Reading an antibody interface on a YtzH-like protein

The target is a YtzH-like protein from Scopulibacillus, and the sequence shown may be one domain of it: MAFLVLSHQHQMNLIRDIINSHQSDGTARLAEFEQLYRSANSLITQQQANHQLNQTLQSISSYSEQAMNLNTYDGHLQNNKNNFQGWLDTLQ

The starting binder is an antibody Fv, heavy then light, with each chain numbered straight through from its first residue: VH: EVQLVQSGAEVKKPGSSVKVSCKASGYTSNNFLIHWVRQAPGQSLEWIGYIHTQFGNTDYNQKFKNRATLTVDNPTNTAYMELSSLRSEDTAFYYCVNPTFYVSYWGQGTLVTVSS VL: DIQLTQSPSTLSASVGDRVTITCRASESVYKYDINQLTWFQQKPGKAPKLLMYAGSILHSGVPSRFSGSGSGTEFTLTISSLQPDDFATYYCQQRNFRSWSFGQGTKVEVK

The two are predicted to dock like this:
Amino acid sequence: MAFLVLSHQHQMNLIRDIINSHQSDGTARLAEFEQLYRSANSLITQQQANHQLNQTLQSISSYSEQAMNLNTYDGHLQNNKNNFQGWLDTLQ
Amino acid sequence: EVQLVQSGAEVKKPGSSVKVSCKASGYTSNNFLIHWVRQAPGQSLEWIGYIHTQFGNTDYNQKFKNRATLTVDNPTNTAYMELSSLRSEDTAFYYCVNPTFYVSYWGQGTLVTVSS
Amino acid sequence: DIQLTQSPSTLSASVGDRVTITCRASESVYKYDINQLTWFQQKPGKAPKLLMYAGSILHSGVPSRFSGSGSGTEFTLTISSLQPDDFATYYCQQRNFRSWSFGQGTKVEVK
């Protein structure tokens, strides 16, 4: 079964969708950060990503982990606003 | 490129307080976590707590909750760990740590000695 | 509050020996689809160095003689052929957003 391949592409799409939403809406929910964390870590541990993609996934994992320690998220999104486009470019 | 530089060794008397500093450099933003860990000589590592450097959010190991205070000074990019009501069993190396799941940046350690 | 128990606490070995260290967690560390378990190596007078993450994935630059296995509550670190540089203390760590925990350490000594 090619489950690993399907999981990779679907997780990439999910990460992109959530980061796009954070960039465009400026709002977020805890569940979105939990999903970013799961998906980014899963992709890193599958060891299929090149060096640049791995660095971006590690950044997204850290972005998510930091938010999961907060009660509100708008300040966190604002502080990361300049990172979103670079992450999205690498996730293509 | 990330560096955590801690303040120097301290000798304290029982009942006093100590405040250890941890200056972070090499980051492009101050939007990260600093954890504090200690290790008594010959003993295991022990988690004290963390602070989010941008927002000041903290959480503590229950053992230290009433004696440890974690703070940050954002203009200087410096985190602080203060431990009060010191006792001899608080003698340890104290480390600040910037973890990611995949990389851990450790300060050089600060020896705090508590003796009468 | 997750407790980690390592065994053995001390291990005497010679260069070339196969060394096995275990770490048991009081509850599963598998969360968010990953084992939240890290292995560190520490030499006297030095801060710990990251050895493995996710229970089995080598940190960059770690020799391939190190391997890890396990999931959930039981984890094993193996050194297939001990080298002089490997005499050190090894710690397992769990970390999640609530707390960190460390095992008590396993000291690997020259026999």

The structures and binding outcomes below are all computed from predicted interfaces; nothing here has been measured in a lab.

The first mutant combines heavy Asn31Lys + heavy Leu33Asp + heavy Tyr50Ala + light Asp33Leu. The interface with the target after these mutations is predicted to be far less stable, so the template stays as it is. In the template, heavy Asn31 makes a backbone hydrogen bond to target Gln66, heavy Leu33 sits at the edge of Gln66 and Asn69, heavy Tyr50 hydrogen-bonds to and rests against Asn69, and light Asp33 lies against Arg38. The model finds no trustworthy placement for the mutant, so there are no new contacts to compare. One plausible cost is at heavy 50, where alanine has neither the ring nor the hydrogen-bonding group of tyrosine, but the four mutations can't be separated.

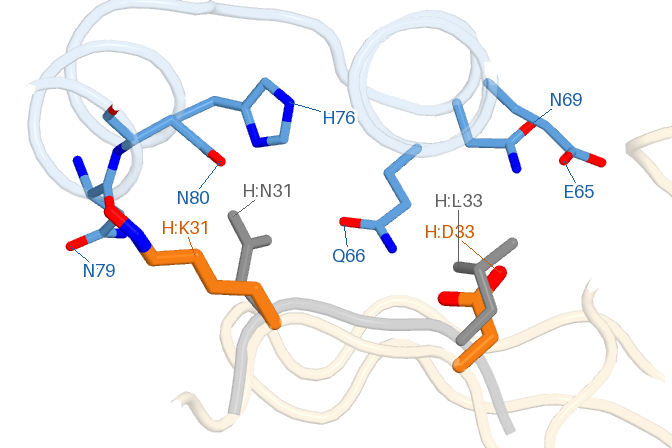
Close-up of heavy Asn31Lys and heavy Leu33Asp, with old side chains in gray, new ones in orange, and target residues Glu65, Gln66, Asn69, His76, Asn79 and Asn80 in blue. The close-ups each come from a single predicted structure, whose polar contacts are dashed; the text counts only contacts that most of the models share.

The next mutant carries heavy Ser29Asn + heavy Ile34Leu + heavy Gln54Ala + light Asp33Glu. Together these mutations are predicted to boost affinity for the target by a large margin, and this mutant becomes the template. Light Glu33 keeps the negative charge beside target Arg38 and also reaches Ser42, which probably suits this spot because the side chain is longer but equally charged. Heavy Asn29 now grazes Asn79, heavy Ala54 touches Asn79 as lightly as glutamine did, and heavy 34 meets the target neither before nor after. Elsewhere, light Tyr32 gains a backbone hydrogen bond to Asn41 and light Tyr53 gains a hydrogen bond to Gln58, while light Ile57 loses Thr45 and light Phe97 loses Tyr37. The gain belongs to the group, not to any one member.

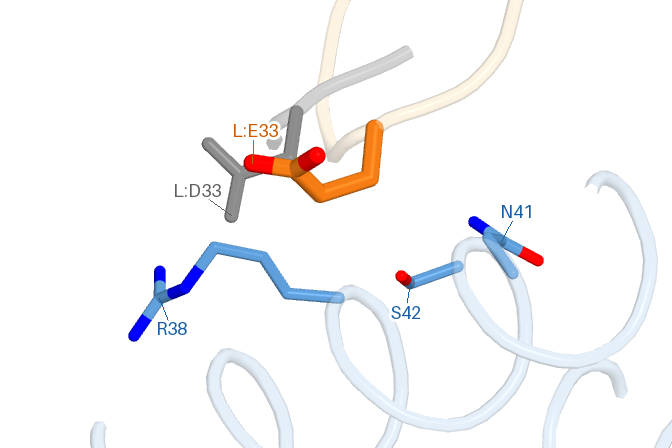
Close-up of light Asp33Glu, with the old side chain in gray, the new one in orange, and target residues Arg38, Asn41 and Ser42 in blue.

On this template, the next mutant has light Glu33Tyr + light Ile34Trp + light Tyr53Trp. With them, the binder is predicted to hold the target much less firmly, and the template is kept. Before the change, light Glu33 lies against target Arg38 and Ser42, light Ile34 against Asn41 and Thr45, and light Tyr53, a framework residue, hydrogen-bonds to Gln58. No reliable pose emerges afterward. Tyrosine at light 33 gives up the negative charge facing Arg38, which may be part of the problem, though the two tryptophans could matter as much.

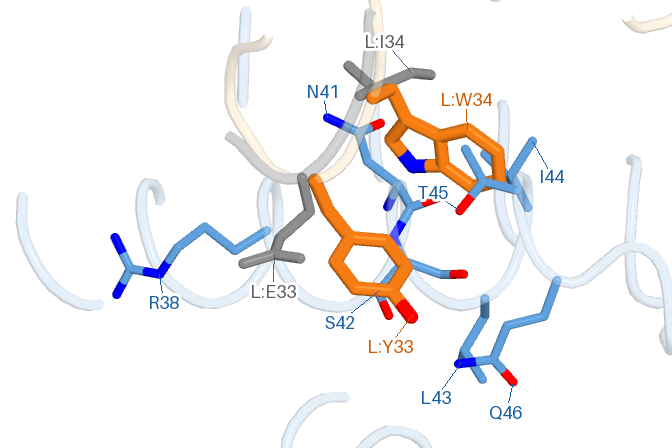
Close-up of light Ile34Trp and light Glu33Tyr laid onto the earlier design's pose, with old side chains in gray, new ones in orange, and target residues Arg38, Asn41, Ser42, Leu43, Ile44, Thr45 and Gln46 in blue.

Now a single mutation, light Ile34Leu. Against the template, it likely loses on binding, according to the prediction, and is not carried forward. Isoleucine touches target Asn41 and Thr45; leucine keeps Asn41 but lets go of Thr45. Around it, light Tyr32 picks up a hydrogen bond to Glu34 and light Ile57 meets Thr45, while light Gln36 loses its hydrogen bond to Tyr37. Leucine is as greasy and as large as isoleucine, so the difference probably lies in shape: the two side chains branch at different points.

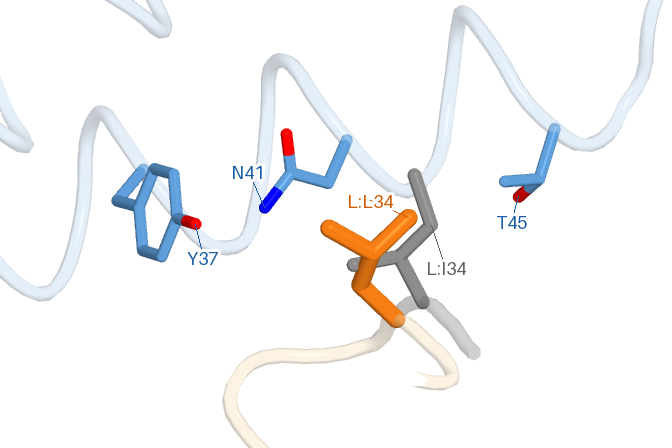
Close-up of light Ile34Leu, with the old side chain in gray, the new one in orange, and target residues Tyr37, Asn41 and Thr45 in blue.

Another single mutation follows, heavy Tyr50Asp. For this mutant, the predicted binding affinity declines, and the template is unchanged. Tyrosine hydrogen-bonds to target Asn69, whereas aspartate makes no steady contact with the target at all. Nearby, light Phe97 comes to rest against Asn69 but loses its backbone hydrogen bond to that same residue. The likely reason is size: aspartate is much smaller than tyrosine and has no ring to offer.

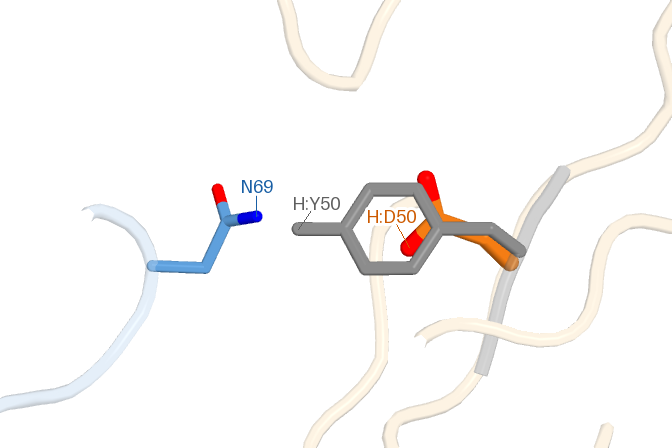
Close-up of heavy Tyr50Asp, with the old side chain in gray, the new one in orange, and target residue Asn69 in blue.

The next mutant joins heavy Asn31Ser + heavy Phe55Tyr + heavy Tyr102Trp. The interface with the target is predicted to be less stable after these mutations, so they are dropped. Heavy Asn31 hydrogen-bonds to target His76 and Asn79 and also lies against Asn79; serine keeps only that last contact. Heavy Tyr55 still rests on Leu70 and Gly75, and it trades its side-chain contact with His76 for hydrogen bonds to the backbone of Gly75 and His76. Heavy Trp102 keeps Gln58 and adds Ile44. Since the changes at 55 and 102 bring new contacts, the shorter serine at 31 is a reasonable suspect, but nothing here isolates it.

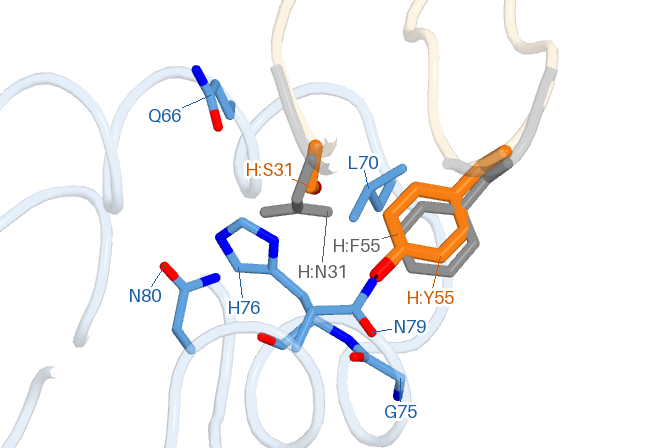
Close-up of heavy Phe55Tyr and heavy Asn31Ser, with old side chains in gray, new ones in orange, and target residues Gln66, Leu70, Gly75, His76, Asn79 and Asn80 in blue.

Next comes heavy Asn57Glu + heavy Phe101His + light Asn96Asp + light Phe97Trp. This combination is predicted to compromise affinity for the target, and the template stands. Heavy Asn57 hydrogen-bonds to the backbone of target Asn69, while glutamate only skims Asn69 and Leu70. Heavy Phe101 sits against Gln58, which histidine just grazes. Light Phe97 touches Glu65 and Met68 and makes a backbone hydrogen bond to Asn69; tryptophan keeps Glu65, contacts Asn69 through its side chain, and loses both Met68 and the backbone bond. Light Asn96 has no steady contact, but aspartate there comes near Glu65. Two negative charges side by side may add to the cost, one possibility among several.

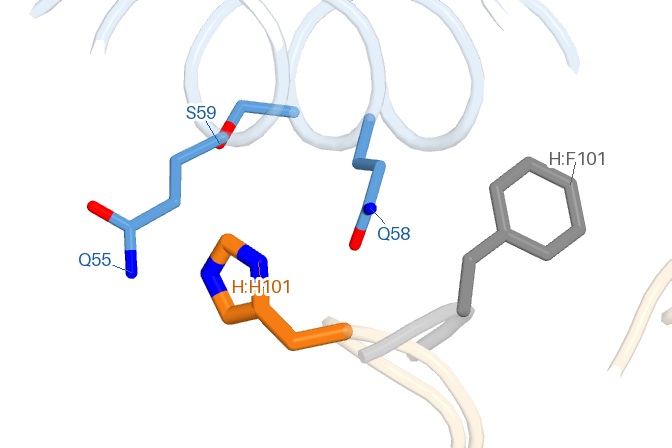
Close-up of heavy Phe101His with the old binder laid onto the new pose, the old side chain in gray, the new one in orange, and target residues Gln55, Gln58 and Ser59 in blue.

A single mutation comes next, heavy Val103Ile. With it, the binder is predicted to hold the target more firmly, and this mutant becomes the template. Valine at this position has no steady contact with the target, and isoleucine now lightly touches Gln58. The slightly larger greasy side chain may fill a little more space at the edge of the interface, though so faint a contact explains the gain only in part.

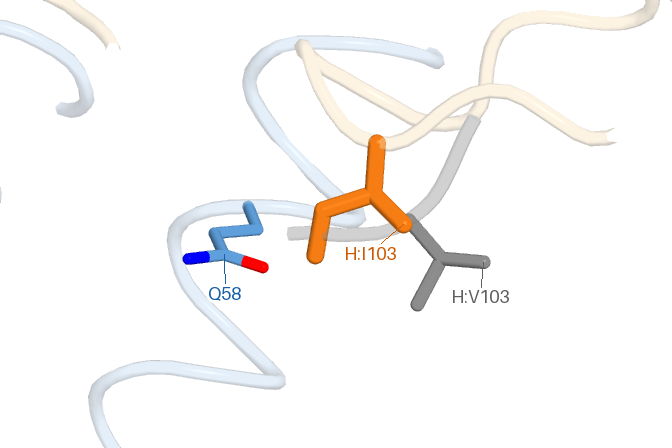
Close-up of heavy Val103Ile, with the old side chain in gray, the new one in orange, and target residue Gln58 in blue.

The updated template then receives heavy His52Ser + light Glu33Tyr + light Ile34Val + light Tyr53Leu. Against the template, this mutant likely loses on binding by a wide margin, as the model sees it, and it is set aside. Before the change, heavy His52 rests on target Leu70, light Glu33 on Arg38 and Ser42, light Ile34 on Asn41 and Thr45, and light Tyr53 lightly meets Ile44 and Gln58. The mutant yields no dependable pose. As before, tyrosine at light 33 removes the charge that faces Arg38, a plausible contributor that can't be told apart from the other three.

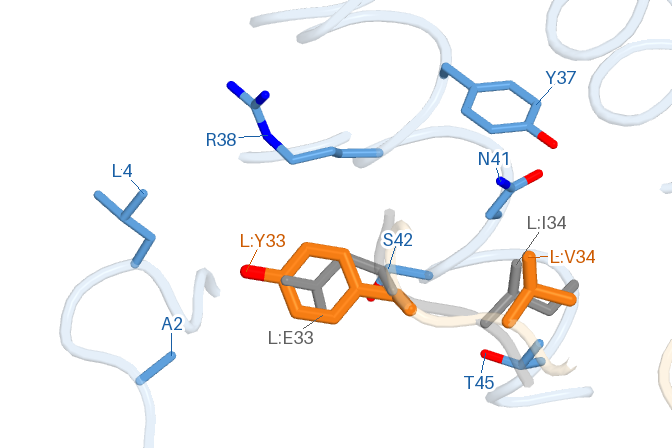
Close-up of light Glu33Tyr and light Ile34Val, with old side chains in gray, new ones in orange, and target residues Ala2, Leu4, Tyr37, Arg38, Asn41, Ser42 and Thr45 in blue.

The next mutant holds heavy Asn31Val + heavy Tyr50Asp + light Tyr32Val + light Tyr53Asp. Its predicted binding affinity declines sharply, and the template remains. The whole binder shifts on the target. Heavy Val31 still lies against Asn79 and gains a backbone hydrogen bond to Gln66, but the hydrogen bond to Asn79 is gone. Heavy Asp50 loses Asn69 entirely, and light Asp53 loses its light touch on Ile44 and Gln58. Light Val32 still reaches Glu34, Tyr37, Arg38 and Met68, but without the backbone hydrogen bond to Asn41. In the shifted pose, heavy Phe101 swaps Gln58 for Asn41, light Ile34 swaps Thr45 for Tyr37, and light Glu33 loses Ser42. Losing the tyrosine at heavy 50 probably hurts, since aspartate there is also predicted to weaken binding by itself.

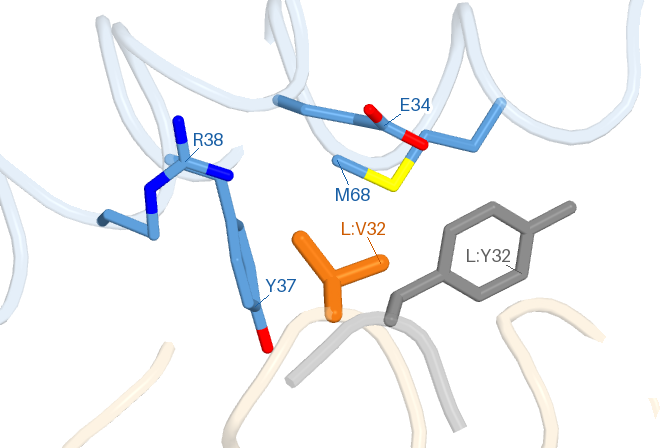
Close-up of light Tyr32Val with the old binder laid onto the new pose, the old side chain in gray, the new one in orange, and target residues Glu34, Tyr37, Arg38 and Met68 in blue.

Next is heavy Phe32Gly + heavy Tyr50Phe + heavy Asn57Asp + light Asn96Asp. The interface with the target is predicted to be less stable with these mutations, so the template is kept. Heavy Phe50 still rests against target Asn69 but has lost the hydrogen bond, as expected of a side chain with no polar group. Heavy Gly32 grazes Gln66 much as phenylalanine did, heavy Asp57 brushes Leu70 and Asn71 instead of Asn69 and Leu70, and light Asp96 loses its slight touch on Glu65. Light Arg98 gains a hydrogen bond to the backbone of Asn69, while heavy Asn31 loses its contacts with Asn79. The missing hydrogen bond at heavy 50 is only one candidate cause.

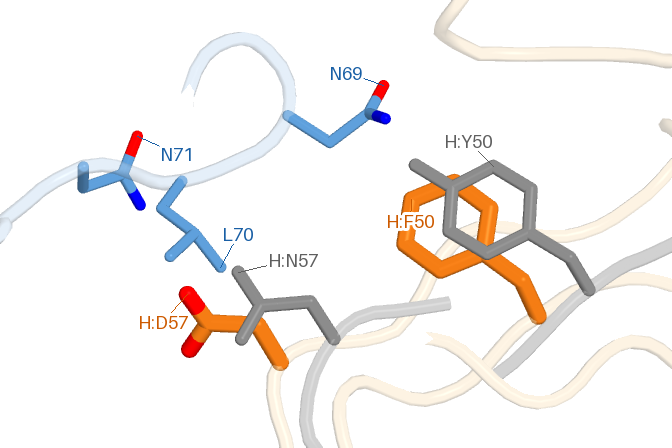
Close-up of heavy Asn57Asp and heavy Tyr50Phe, with old side chains in gray, new ones in orange, and target residues Asn69, Leu70 and Asn71 in blue.

The following mutant has heavy Phe32Tyr + heavy His52Phe + light Gln36Phe. These mutations are predicted to compromise affinity for the target severely, and none is kept. In the template, heavy Phe32 skims target Gln66, heavy His52 rests on Leu70, and light Gln36 lightly touches Tyr37. Once again the model offers no pose worth reading. Phenylalanine at light 36 replaces a polar side chain with one that can't hydrogen-bond, which may matter, but this mutant alone doesn't show which change is at fault.

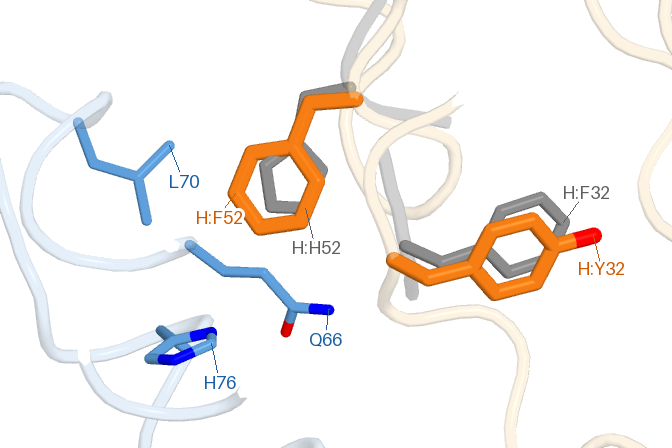
Close-up of heavy His52Phe and heavy Phe32Tyr, with old side chains in gray, new ones in orange, and target residues Gln66, Leu70 and His76 in blue.

Heavy His52Phe is then tried alone. With it, the binder is predicted to hold the target less firmly, and the template stays. Phenylalanine keeps the contact with target Leu70 and adds one with Gln66, so the contacts give no reason for the decline.

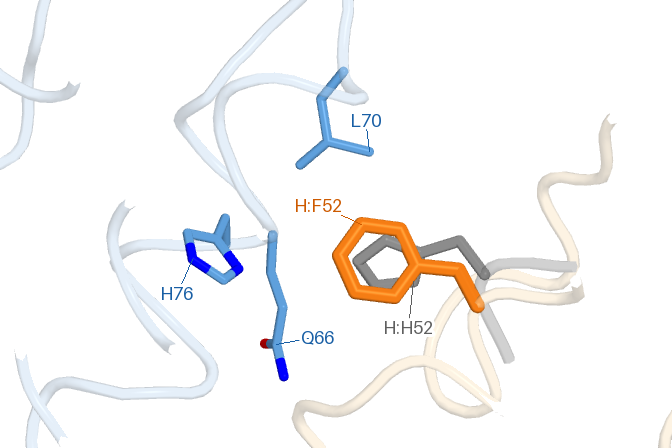
Close-up of heavy His52Phe, with the old side chain in gray, the new one in orange, and target residues Gln66, Leu70 and His76 in blue.

Light Ile34Leu returns, this time on the template that carries heavy Ile103. Against that template, it likely loses on binding, again by prediction, and it is left out. As on the earlier template, leucine keeps target Asn41 and gives up Thr45. Heavy Tyr102 gains contacts with Ile44 and Gln58, yet the predicted result is still worse. That the loss recurs on a second template strengthens the inference that isoleucine's shape fits better here.

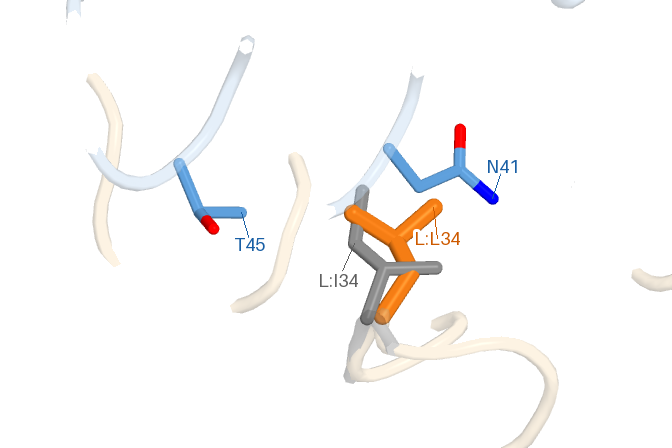
Close-up of light Ile34Leu, with the old side chain in gray, the new one in orange, and target residues Asn41 and Thr45 in blue.

The next mutant brings together heavy Phe32Tyr + heavy His52Phe + heavy Thr100Gln. Its predicted binding affinity improves, and it becomes the template. Heavy Phe52 again rests on target Leu70 and Gln66, just as it does alone. Heavy Tyr32 still only grazes Gln66, and heavy Gln100 touches Ser62 as lightly as threonine did. Because His52Phe alone is predicted to weaken binding, the gain depends on one or both of its partners, and the contacts don't show how.

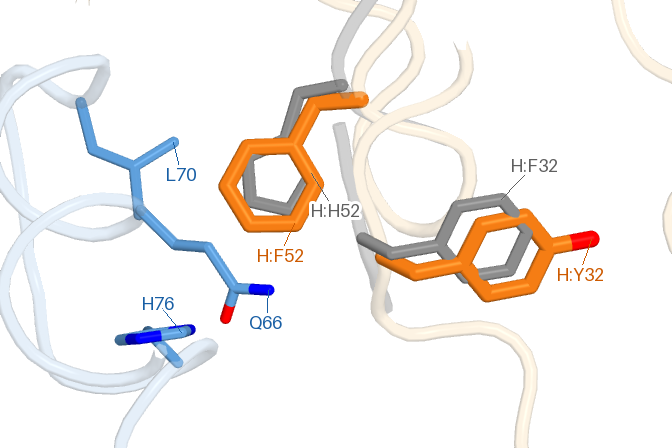
Close-up of heavy His52Phe and heavy Phe32Tyr, with old side chains in gray, new ones in orange, and target residues Gln66, Leu70 and His76 in blue.

One more single mutation is heavy Gln100Leu. The interface with the target is predicted to be less stable after it, so glutamine stays. Leucine brushes target Ser62 as lightly as glutamine does, and heavy Leu33 even gains a contact with Asn69. A greasy side chain next to a polar serine may simply be a poorer match, though the contacts themselves don't settle it.

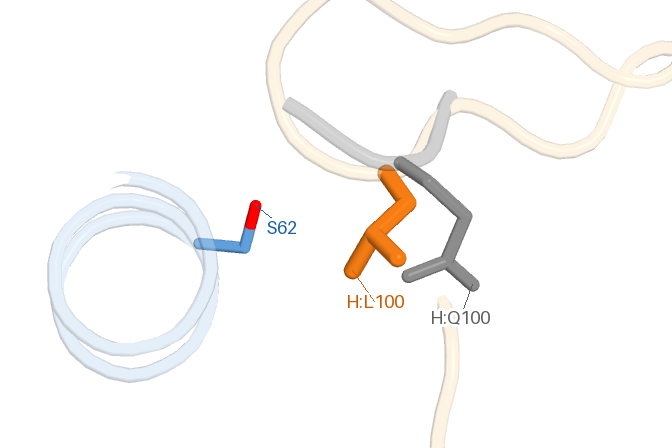
Close-up of heavy Gln100Leu, with the old side chain in gray, the new one in orange, and target residue Ser62 in blue.

The best design overall is therefore the mutant that brought in heavy Tyr32, Phe52 and Gln100, on top of heavy Asn29, Leu34, Ala54 and Ile103 and light Glu33. It is predicted to bind far better than the starting antibody: VH: EVQLVQSGAEVKKPGSSVKVSCKASGYTNNNYLLHWVRQAPGQSLEWIGYIFTAFGNTDYNQKFKNRATLTVDNPTNTAYMELSSLRSEDTAFYYCVNPQFYISYWGQGTLVTVSS VL: DIQLTQSPSTLSASVGDRVTITCRASESVYKYEINQLTWFQQKPGKAPKLLMYAGSILHSGVPSRFSGSGSGTEFTLTISSLQPDDFATYYCQQRNFRSWSFGQGTKVEVK

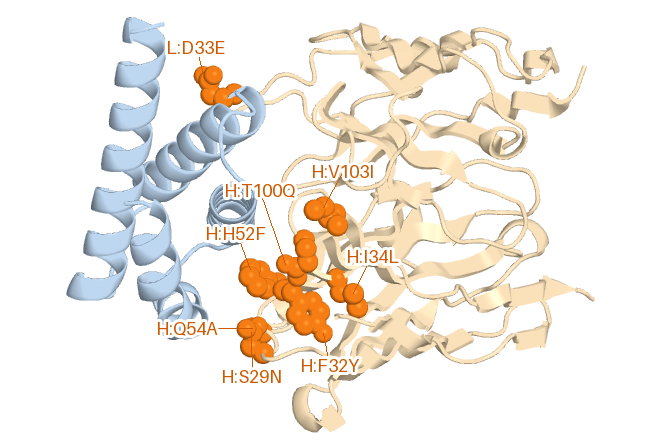
The whole final complex, with the target in pale blue, the binder in pale orange, and the side chains that differ from the start shown as orange spheres.

What does this target want from a binder? On the light chain, the predictions favor an acidic residue at 33, facing target Arg38. Every mutant with tyrosine or leucine there fares far worse, though always alongside other changes. Glutamate arrived in a mutant with a large predicted gain, but its own share is unknown. Light 34 is clearer: isoleucine, touching Asn41 and Thr45, is favored over leucine, which loses by itself on two templates. Valine and tryptophan appear only in failing combinations. Light Tyr32 spreads over Glu34, Tyr37, Arg38 and Met68 and seems worth keeping, as does light Gln36, which hydrogen-bonds to Tyr37 in the final model. Light Arg95 forms a salt bridge with Glu65 there, and although it was never varied, its opposite charge makes sense. Adding negative charge close to Glu65, as with aspartate at light 96, looks unwise, though it was never tested alone.

On the heavy chain, position 50 favors tyrosine, which offers both a ring and a hydrogen bond to Asn69. Aspartate is predicted to weaken binding by itself, and alanine and phenylalanine turn up only in losing mixtures. Asparagine at 31, bonded to His76 and Asn79, looks better than lysine, serine or valine, with the same caveat. Aromatic, greasy side chains suit heavy 55, over Leu70, Gly75 and His76, and heavy 101, over Ile44, Gln58 and Ser61, as well as light 97, beside Glu65 and Met68. The replacements tried at these positions all sit in losing combinations, so the evidence is suggestive only.

The smaller lessons concern the edges. Isoleucine is favored over valine at heavy 103, and glutamine over leucine at heavy 100. Phenylalanine at heavy 52 is favored only in company with tyrosine at 32 and glutamine at 100, a reminder that a mutation that loses alone can still belong in a better design, and that an extra contact doesn't guarantee stronger predicted binding.